# Shaping a minibinder for ribose-phosphate diphosphokinase

The binder covers a largely helical surface of bacterial ribose-phosphate diphosphokinase, where a strip of hydrophobic side chains is bordered by loops and charged residues. All structures and outcomes described here come from computation, not measurement.

Target sequence: MEGKVTVLSPDAGGVKRAERYARHLDASVAFIYKRRDPVAHNESAALSMAGKVKDRHVLIVDDMIDTAGTVCNAAEMVREFGAKSVRITATHGIFSEPSLDRIKNAPVEEVIVTNTLPVASDIAALDKVKVLSIAPILAETLSAIFMDSSVSEIFLGENA

Starting binder, 64 residues: MFLFEFLESLKGKSKEEVKKEFVKFLEEIDFENVEPEVIEFLKKKGYSDEKIRRILEEFYELLQ

Here is the predicted structure of the unmutated complex.
């Protein structure tokens, strides 16, 4: 993947998580936040973005994907701001309705989750959805705890 | 607990500390969903069926 990478949090509460991802990827950080208008009292105040996404490969990170509204809205915003590519990742994939239709229509190259929870077959069948297994990490951890393997082996051959 | 938080929590830890963090991480996952794949990876590491059974028995005792 050529070009600079930006890790984006879809809200201000997730910025520290985005920073951790960015550190591992040698990437920049961005996030979406609600801008408050001190004169107006409406809840329709515009979403704003901090950080650079134009001409970047953007990785949207969250802890879970449920109905996918937040992450798909973030993907649309990032694409409108000129991102070169957009991917979504989360640890847990819950995928409640209407996530299937939202993900199908989202302007993203990939949606990446793990198998910490069961992923419905209609979601997993989408070409843009990748389900990564945590089994290697679990196996290495079990080996480190209950066998003579060292804890350092948990980190050896993984791309998790 | 999220995956990156789990992995970072293991750095520099003793086996007992890793055990505690692992139990916390397992509260967020459906281990039975991934157990067959975990077993396959343990076989790939070279463990016999008997060693794997012992690991899982000790693991489930830890979770009770």
């Amino acid at each position: 993947m050529e070009g600079k990478v930006t890790v984006l949090s879809p809200d201000a509460g997730g910025v520290k998580r985005a920073e951790r991802y960015a550190r591992h990827l040698d990437a920049s950080v961005a996030f979406i936040y609600k801008r408050r208008d001190p004169v107006a009292h409406n809840e329709s105040a515009a979403l704003s973005m901090a950080g650079k996404v134009k001409d970047r490969h953007v990785l949207i990170v969250d802890d879970m994907i449920d109905t996918a509204g937040t992450v798909c809205n973030a993907a649309e915003m990032v694409r409108e701001f000129g991102a070169k590519s957009v991917r979504i990742t989360a640890t847990h994939g819950i995928f409640s309705e209407p996530s299937l239709d939202r993900i199908k229509n989202a302007p993203v190259e990939e949606v990446i989750v793990t198998n910490t929870l069961p992923v419905a077959s209609d979601i997993a069948a989408l070409d843009k959805v990748k389900v990564l297994s945590i089994a290697p990490i679990l196996a290495e951890t079990l080996s480190a705890i209950f066998m003579d393997s060292s804890v350092s082996e948990i980190f050896l051959g993984e791309n998790a | 607990m999220f995956l990156f938080e789990f992995l970072e929590s293991l750095k520099g830890k003793s086996k007992e500390e890793v055990k505690k963090e692992f139990v916390k991480f397992l509260e967020e996952i459906d281990f039975e969903n991934v157990e067959p794949e975990v077993i396959e990876f343990l076989k790939k590491k070279g463990y016999s069926d008997e060693k794997i059974r012992r690991i899982l028995e000790e693991f489930y005792e830890l979770l009770q």

Each variant is made from, and compared with, the best design so far, called the incumbent. Changes are always in the binder.

## The hydrophobic strip and nearby loops

What do E8K, K15P and F25H do together?

Result: The variant ranks far lower, and the starting design stays. The binder loses hydrogen bonds from Glu8 to target His24 and from Lys15 to the backbone of target Met147, along with Phe25's packing against target Leu138. Any of these losses could contribute.

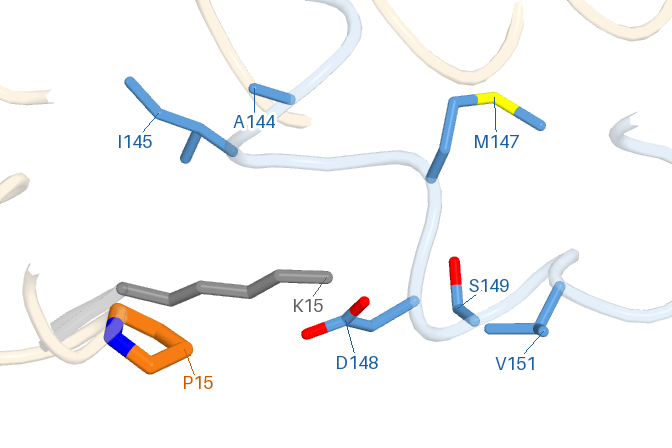
K15P near target Met147 and Asp148, with the old side chain gray, the new one orange and target residues blue. Only one of the repeated predictions is pictured each time, with dashes for its possible hydrogen bonds; only those that persist from model to model count as bonds in the text.

How do F22Y, E28V and E37I fare?

Result: They are predicted to diminish binding sharply and are dropped. In the incumbent, Phe22 lies against target Leu138, Thr141, Leu142 and Ile145, while Glu28 and Glu37 hydrogen-bond to target His92 and Ser133. The variant cannot be placed reliably, so a buried hydroxyl and lost hydrogen bonds are only possible causes.

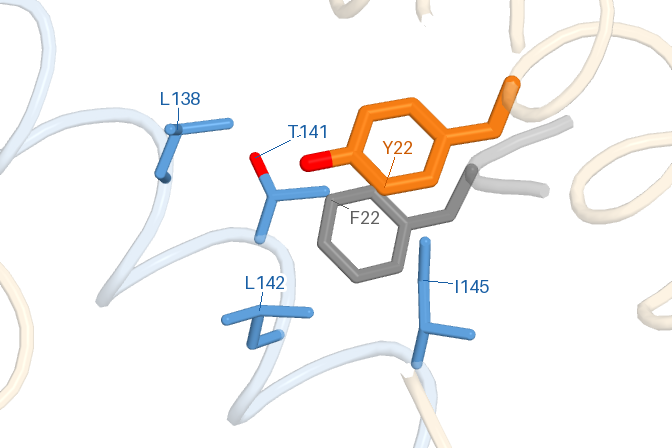
F22Y with target Leu138, Thr141, Leu142 and Ile145.

What follows from F2D alone?

Result: The modelled interaction gets stronger, and F2D is carried forward. Phe2, in the binder's opening loop, touches target Asp63 and His92. Asp2 keeps the Asp63 contact and forms a salt bridge with target Arg17, a charge pairing that plausibly explains the gain. The backbone of binder Met1 also gains a hydrogen bond to His92.

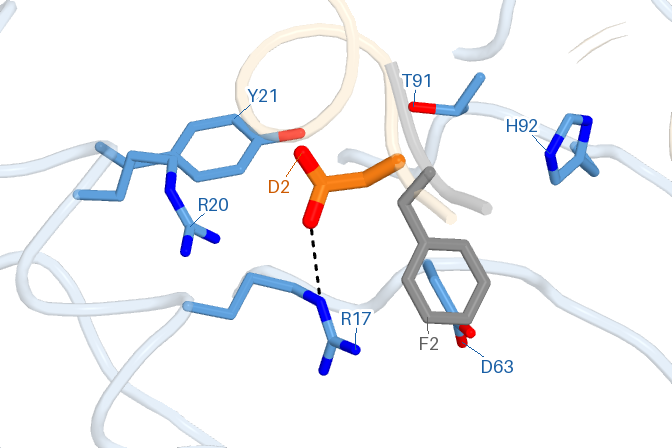
F2D with target Arg17, Asp63 and His92.

What does V38Y do in the binder's third helix?

Result: The modelled interaction gets much weaker, so Val38 stays. Both side chains contact target Ala135, Leu138 and Ala139. The larger ring probably fits poorly here and shifts the binder, since distant contacts change too, including a lost one between binder Leu3 and target Ile134.

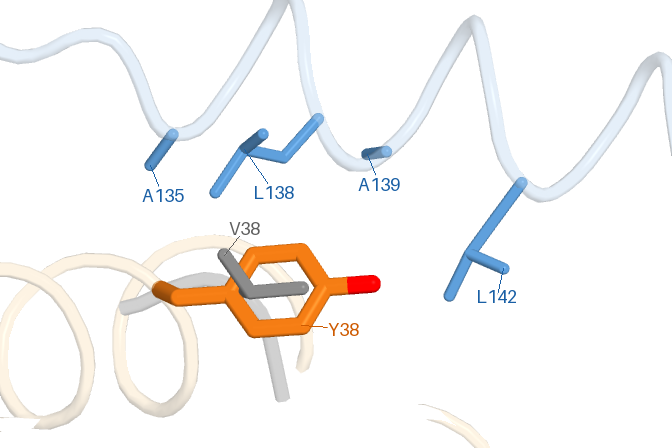
V38Y with target Ala135, Leu138 and Ala139.

How does the combination E28S, I29V and F41E compare?

Result: It ranks higher and becomes the incumbent. Binder Ser28 keeps glutamate's hydrogen bond to target His92 and adds one through its backbone. Val29 retains target Thr116 and picks up Ile134, while Glu41 covers target Ala135 and Pro136 as phenylalanine does. Shorter side chains may let the binder settle against the loops, but no change is tested alone.

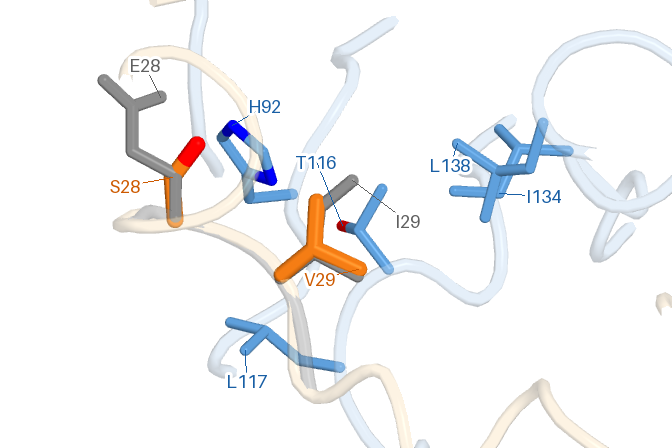
E28S and I29V with target His92, Thr116 and Ile134.

What happens with S28G, K51E and E58M?

Result: Predicted binding is about the same, and the incumbent stays. Binder Gly28 holds target His92 only through the backbone, Glu51 keeps little of lysine's contact with target Met147, and Met58 replaces glutamate against target Phe146. The serine side chain therefore seems dispensable.

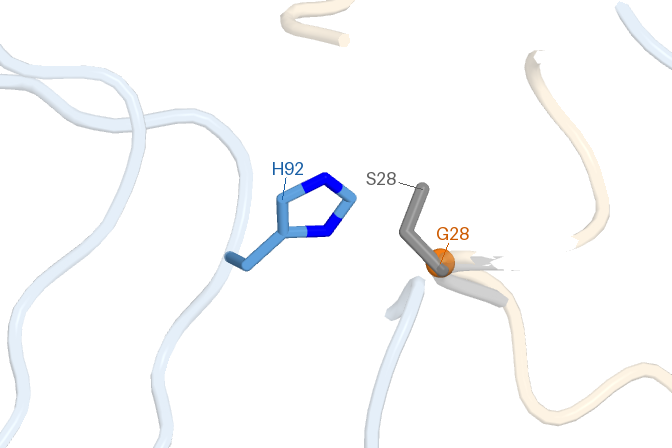
S28G beside target His92.

## Along the flanks of the strip

What is the effect of K45L?

Result: The ranking hardly moves, so Lys45 remains. Leucine gives up the salt bridge to target Glu140 but rests against both that residue and Ala139. The added packing may offset the lost charge pair.

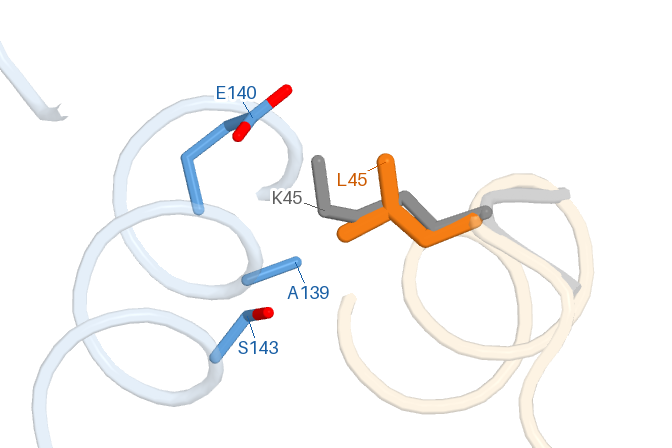
K45L with target Ala139, Glu140 and Ser143.

Where do F6L, K11N and I55V leave the design?

Result: It ranks lower, and the changes are discarded. Binder position 6 loses its faint contact with target Ile137 and Thr141, and position 11 leaves target Phe155. Val55 still meets target Phe146 and Met147 but no longer reaches Leu142. Thinner packing across these sites is a likely cause.

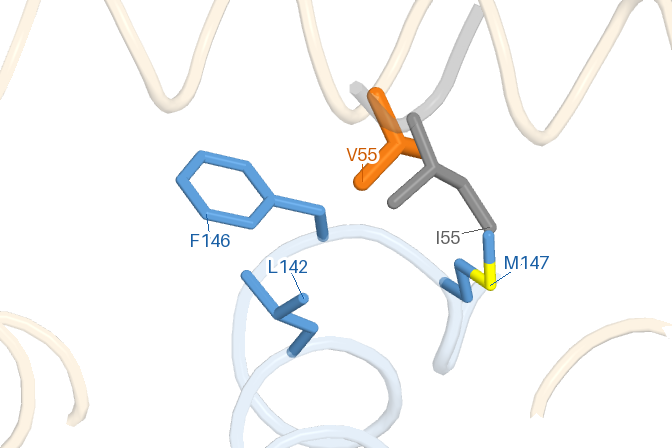
I55V with target Leu142, Phe146 and Met147.

What about L7I, in the binder's first helix?

Result: The modelled interaction is essentially unchanged, and Leu7 stays. Leucine sits against target Ile137, whereas isoleucine only grazes it, suggesting that this contact has some slack.

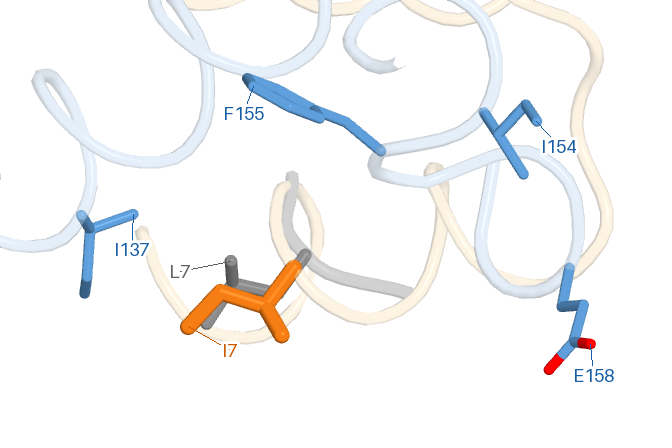
L7I with target Ile137, Ile154 and Phe155.

What comes of L10I, V18M and F59L?

Result: Together they are predicted to boost binding, and all are kept. Binder Met18 contacts target Ala144 and Ile145, where valine meets Ile145 and Val151. Position 10 trades a glancing contact with target Val151 for one with Thr141, and Leu59 keeps target Leu142 but leaves Phe146. Binder Phe6 and Phe25 now settle on target Thr141 and Leu138, respectively, so the gain may reflect a better overall hydrophobic fit.

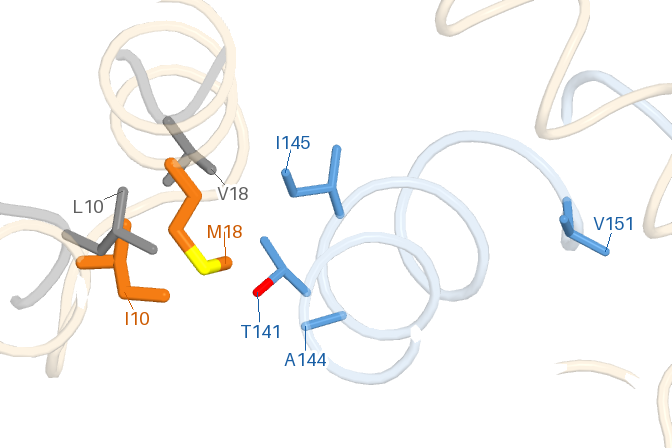
V18M and L10I with target Thr141, Ala144, Ile145 and Val151.

## The alanine patch and its surroundings

How does the binder respond to E41V, Y47V and K51I?

Result: It ranks about level with the incumbent, which stays. Val41 covers target Ala135, Pro136 and Ala139 just as glutamate does. Val47 keeps target Met147 but loses tyrosine's hydrogen bond to Ser143, while Ile51 makes fuller contact with Met147 than lysine. Gains and losses may cancel.

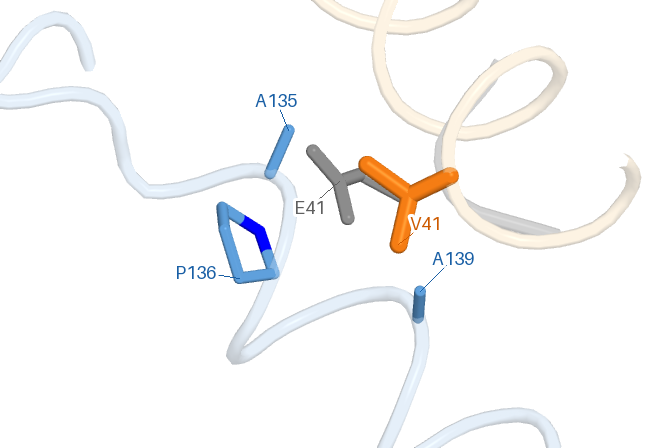
E41V with target Ala135, Pro136 and Ala139.

What do F6Y, N33D and L42N bring?

Result: Predicted binding falls steeply, and none is kept. In the incumbent, Phe6 meets target Thr141, Asn33 brushes target Asn115 and Pro118, and Leu42 covers target Ala139. A polar amide may suit that alanine poorly, but the variant has no dependable placement, so the cause remains open.

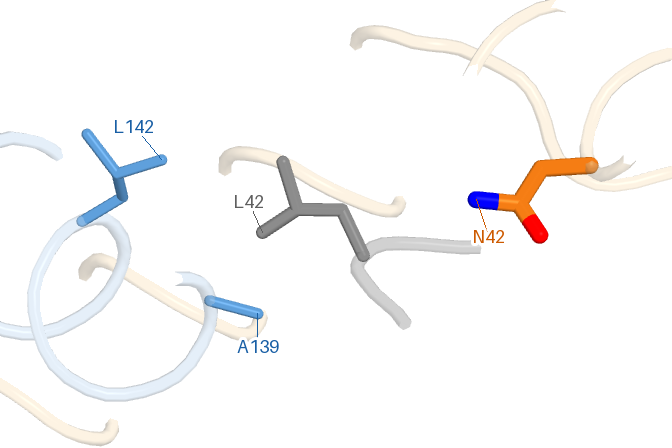
L42N, overlaid on the earlier design's pose, with target Ala139 and Leu142.

How does K45L behave in the present incumbent?

Result: The modelled interaction again holds steady, and Lys45 is retained. Leucine stays against target Ala139 and Glu140 while losing the Ser143 contact and the Glu140 salt bridge. Both tests suggest that this bridge is optional.

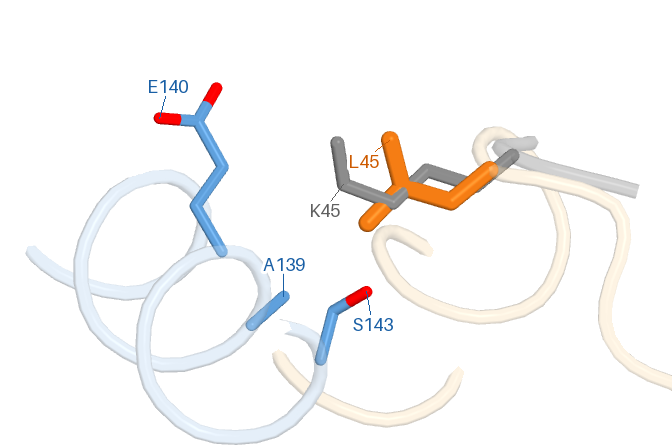
K45L beside target Ala139, Glu140 and Ser143.

What is the outcome of E41L, R54K and E58Q?

Result: The variant ranks much the same and is not adopted. Binder Leu41 touches the same target alanines and proline as glutamate, position 58 stays on target Phe146, and position 54 has no lasting contact either way. Position 41 appears to accept both charged and hydrophobic side chains.

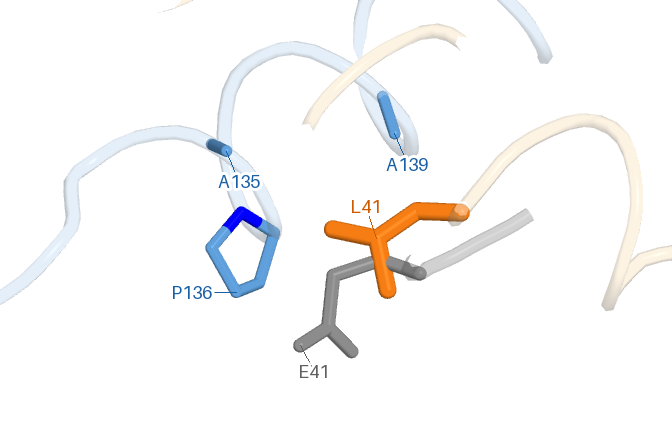
E41L with target Ala135, Pro136 and Ala139.

## The two ends of the interface

How do L3I, R54L and L62M compare with the incumbent?

Result: They leave predicted binding about where it is and are set aside. Binder Ile3 packs less against target Thr91 but preserves the backbone hydrogen bond to it and the contacts with Ile134 and Ile137. Met62 takes leucine's place on target Phe146, and position 54 still lacks a stable partner.

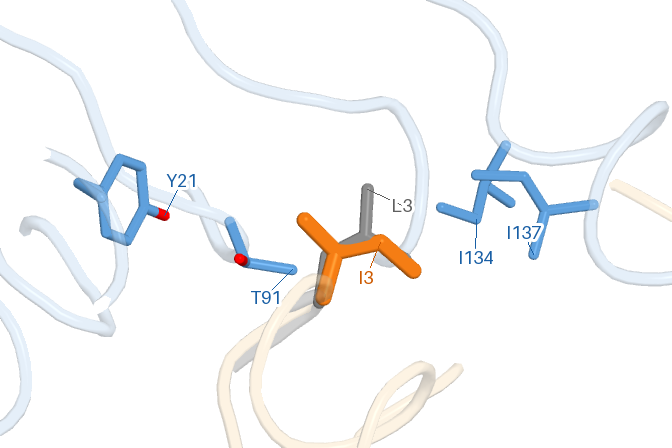
L3I with target Thr91, Ile134 and Ile137.

What happens when M1E, K45F and L59Y are combined?

Result: The modelled interaction gets weaker, so the incumbent stands. Binder Glu1 keeps the backbone bond to target His92, and Tyr59 stays on target Leu142. Phe45 retains lysine's neighbours without the salt bridge, a loss that K45L suggests is tolerable. Binder Leu3 and Phe25 lose packing on target Thr91 and Leu138, perhaps because the new rings shift the fit, but the contacts single out no one change.

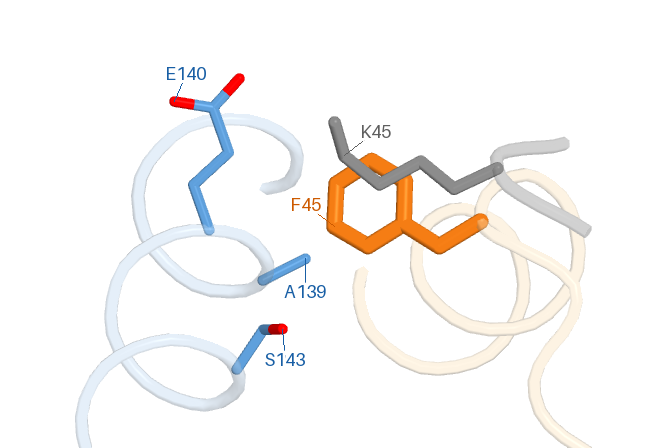
K45F with target Ala139, Glu140 and Ser143.

## What this surface wants

The best design carries F2D, L10I, V18M, E28S, I29V, F41E and F59L. It ranks far higher than the start, and its interface is predicted with confidence.

Final sequence: MDLFEFLESIKGKSKEEMKKEFVKFLESVDFENVEPEVIEELKKKGYSDEKIRRILEELYELLQ

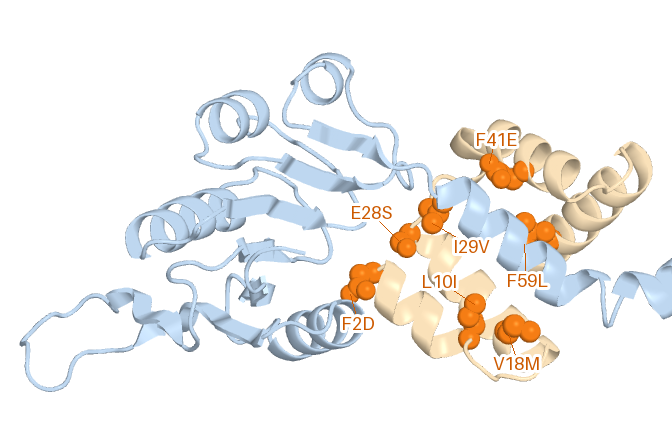
The final complex, with the target pale blue, the binder pale orange and side chains that differ from the start as orange spheres.

The predictions favor hydrophobic cover along the target's strip from Ile134 to Met147, supplied by binder Leu3, Phe6, Met18, Phe22, Phe25, Val38, Leu42 and Ile55. Around it, they favor an acidic residue at position 2 facing target Arg17, with backbone hydrogen bonds from binder positions 1, 3 and 30 to target His92, Thr91 and Thr116. Small side chains suit binder positions 28 and 29, while 41 and 58 tolerate varied chemistry and 45 accepts lysine or leucine.

The clearest thing to avoid is a bulky ring at binder position 38, opposite the target's alanines. Less certainly, because the evidence comes from combined changes, the predictions disfavor added polarity at positions 6, 22, 25 and 42, and a shorter side chain at 55.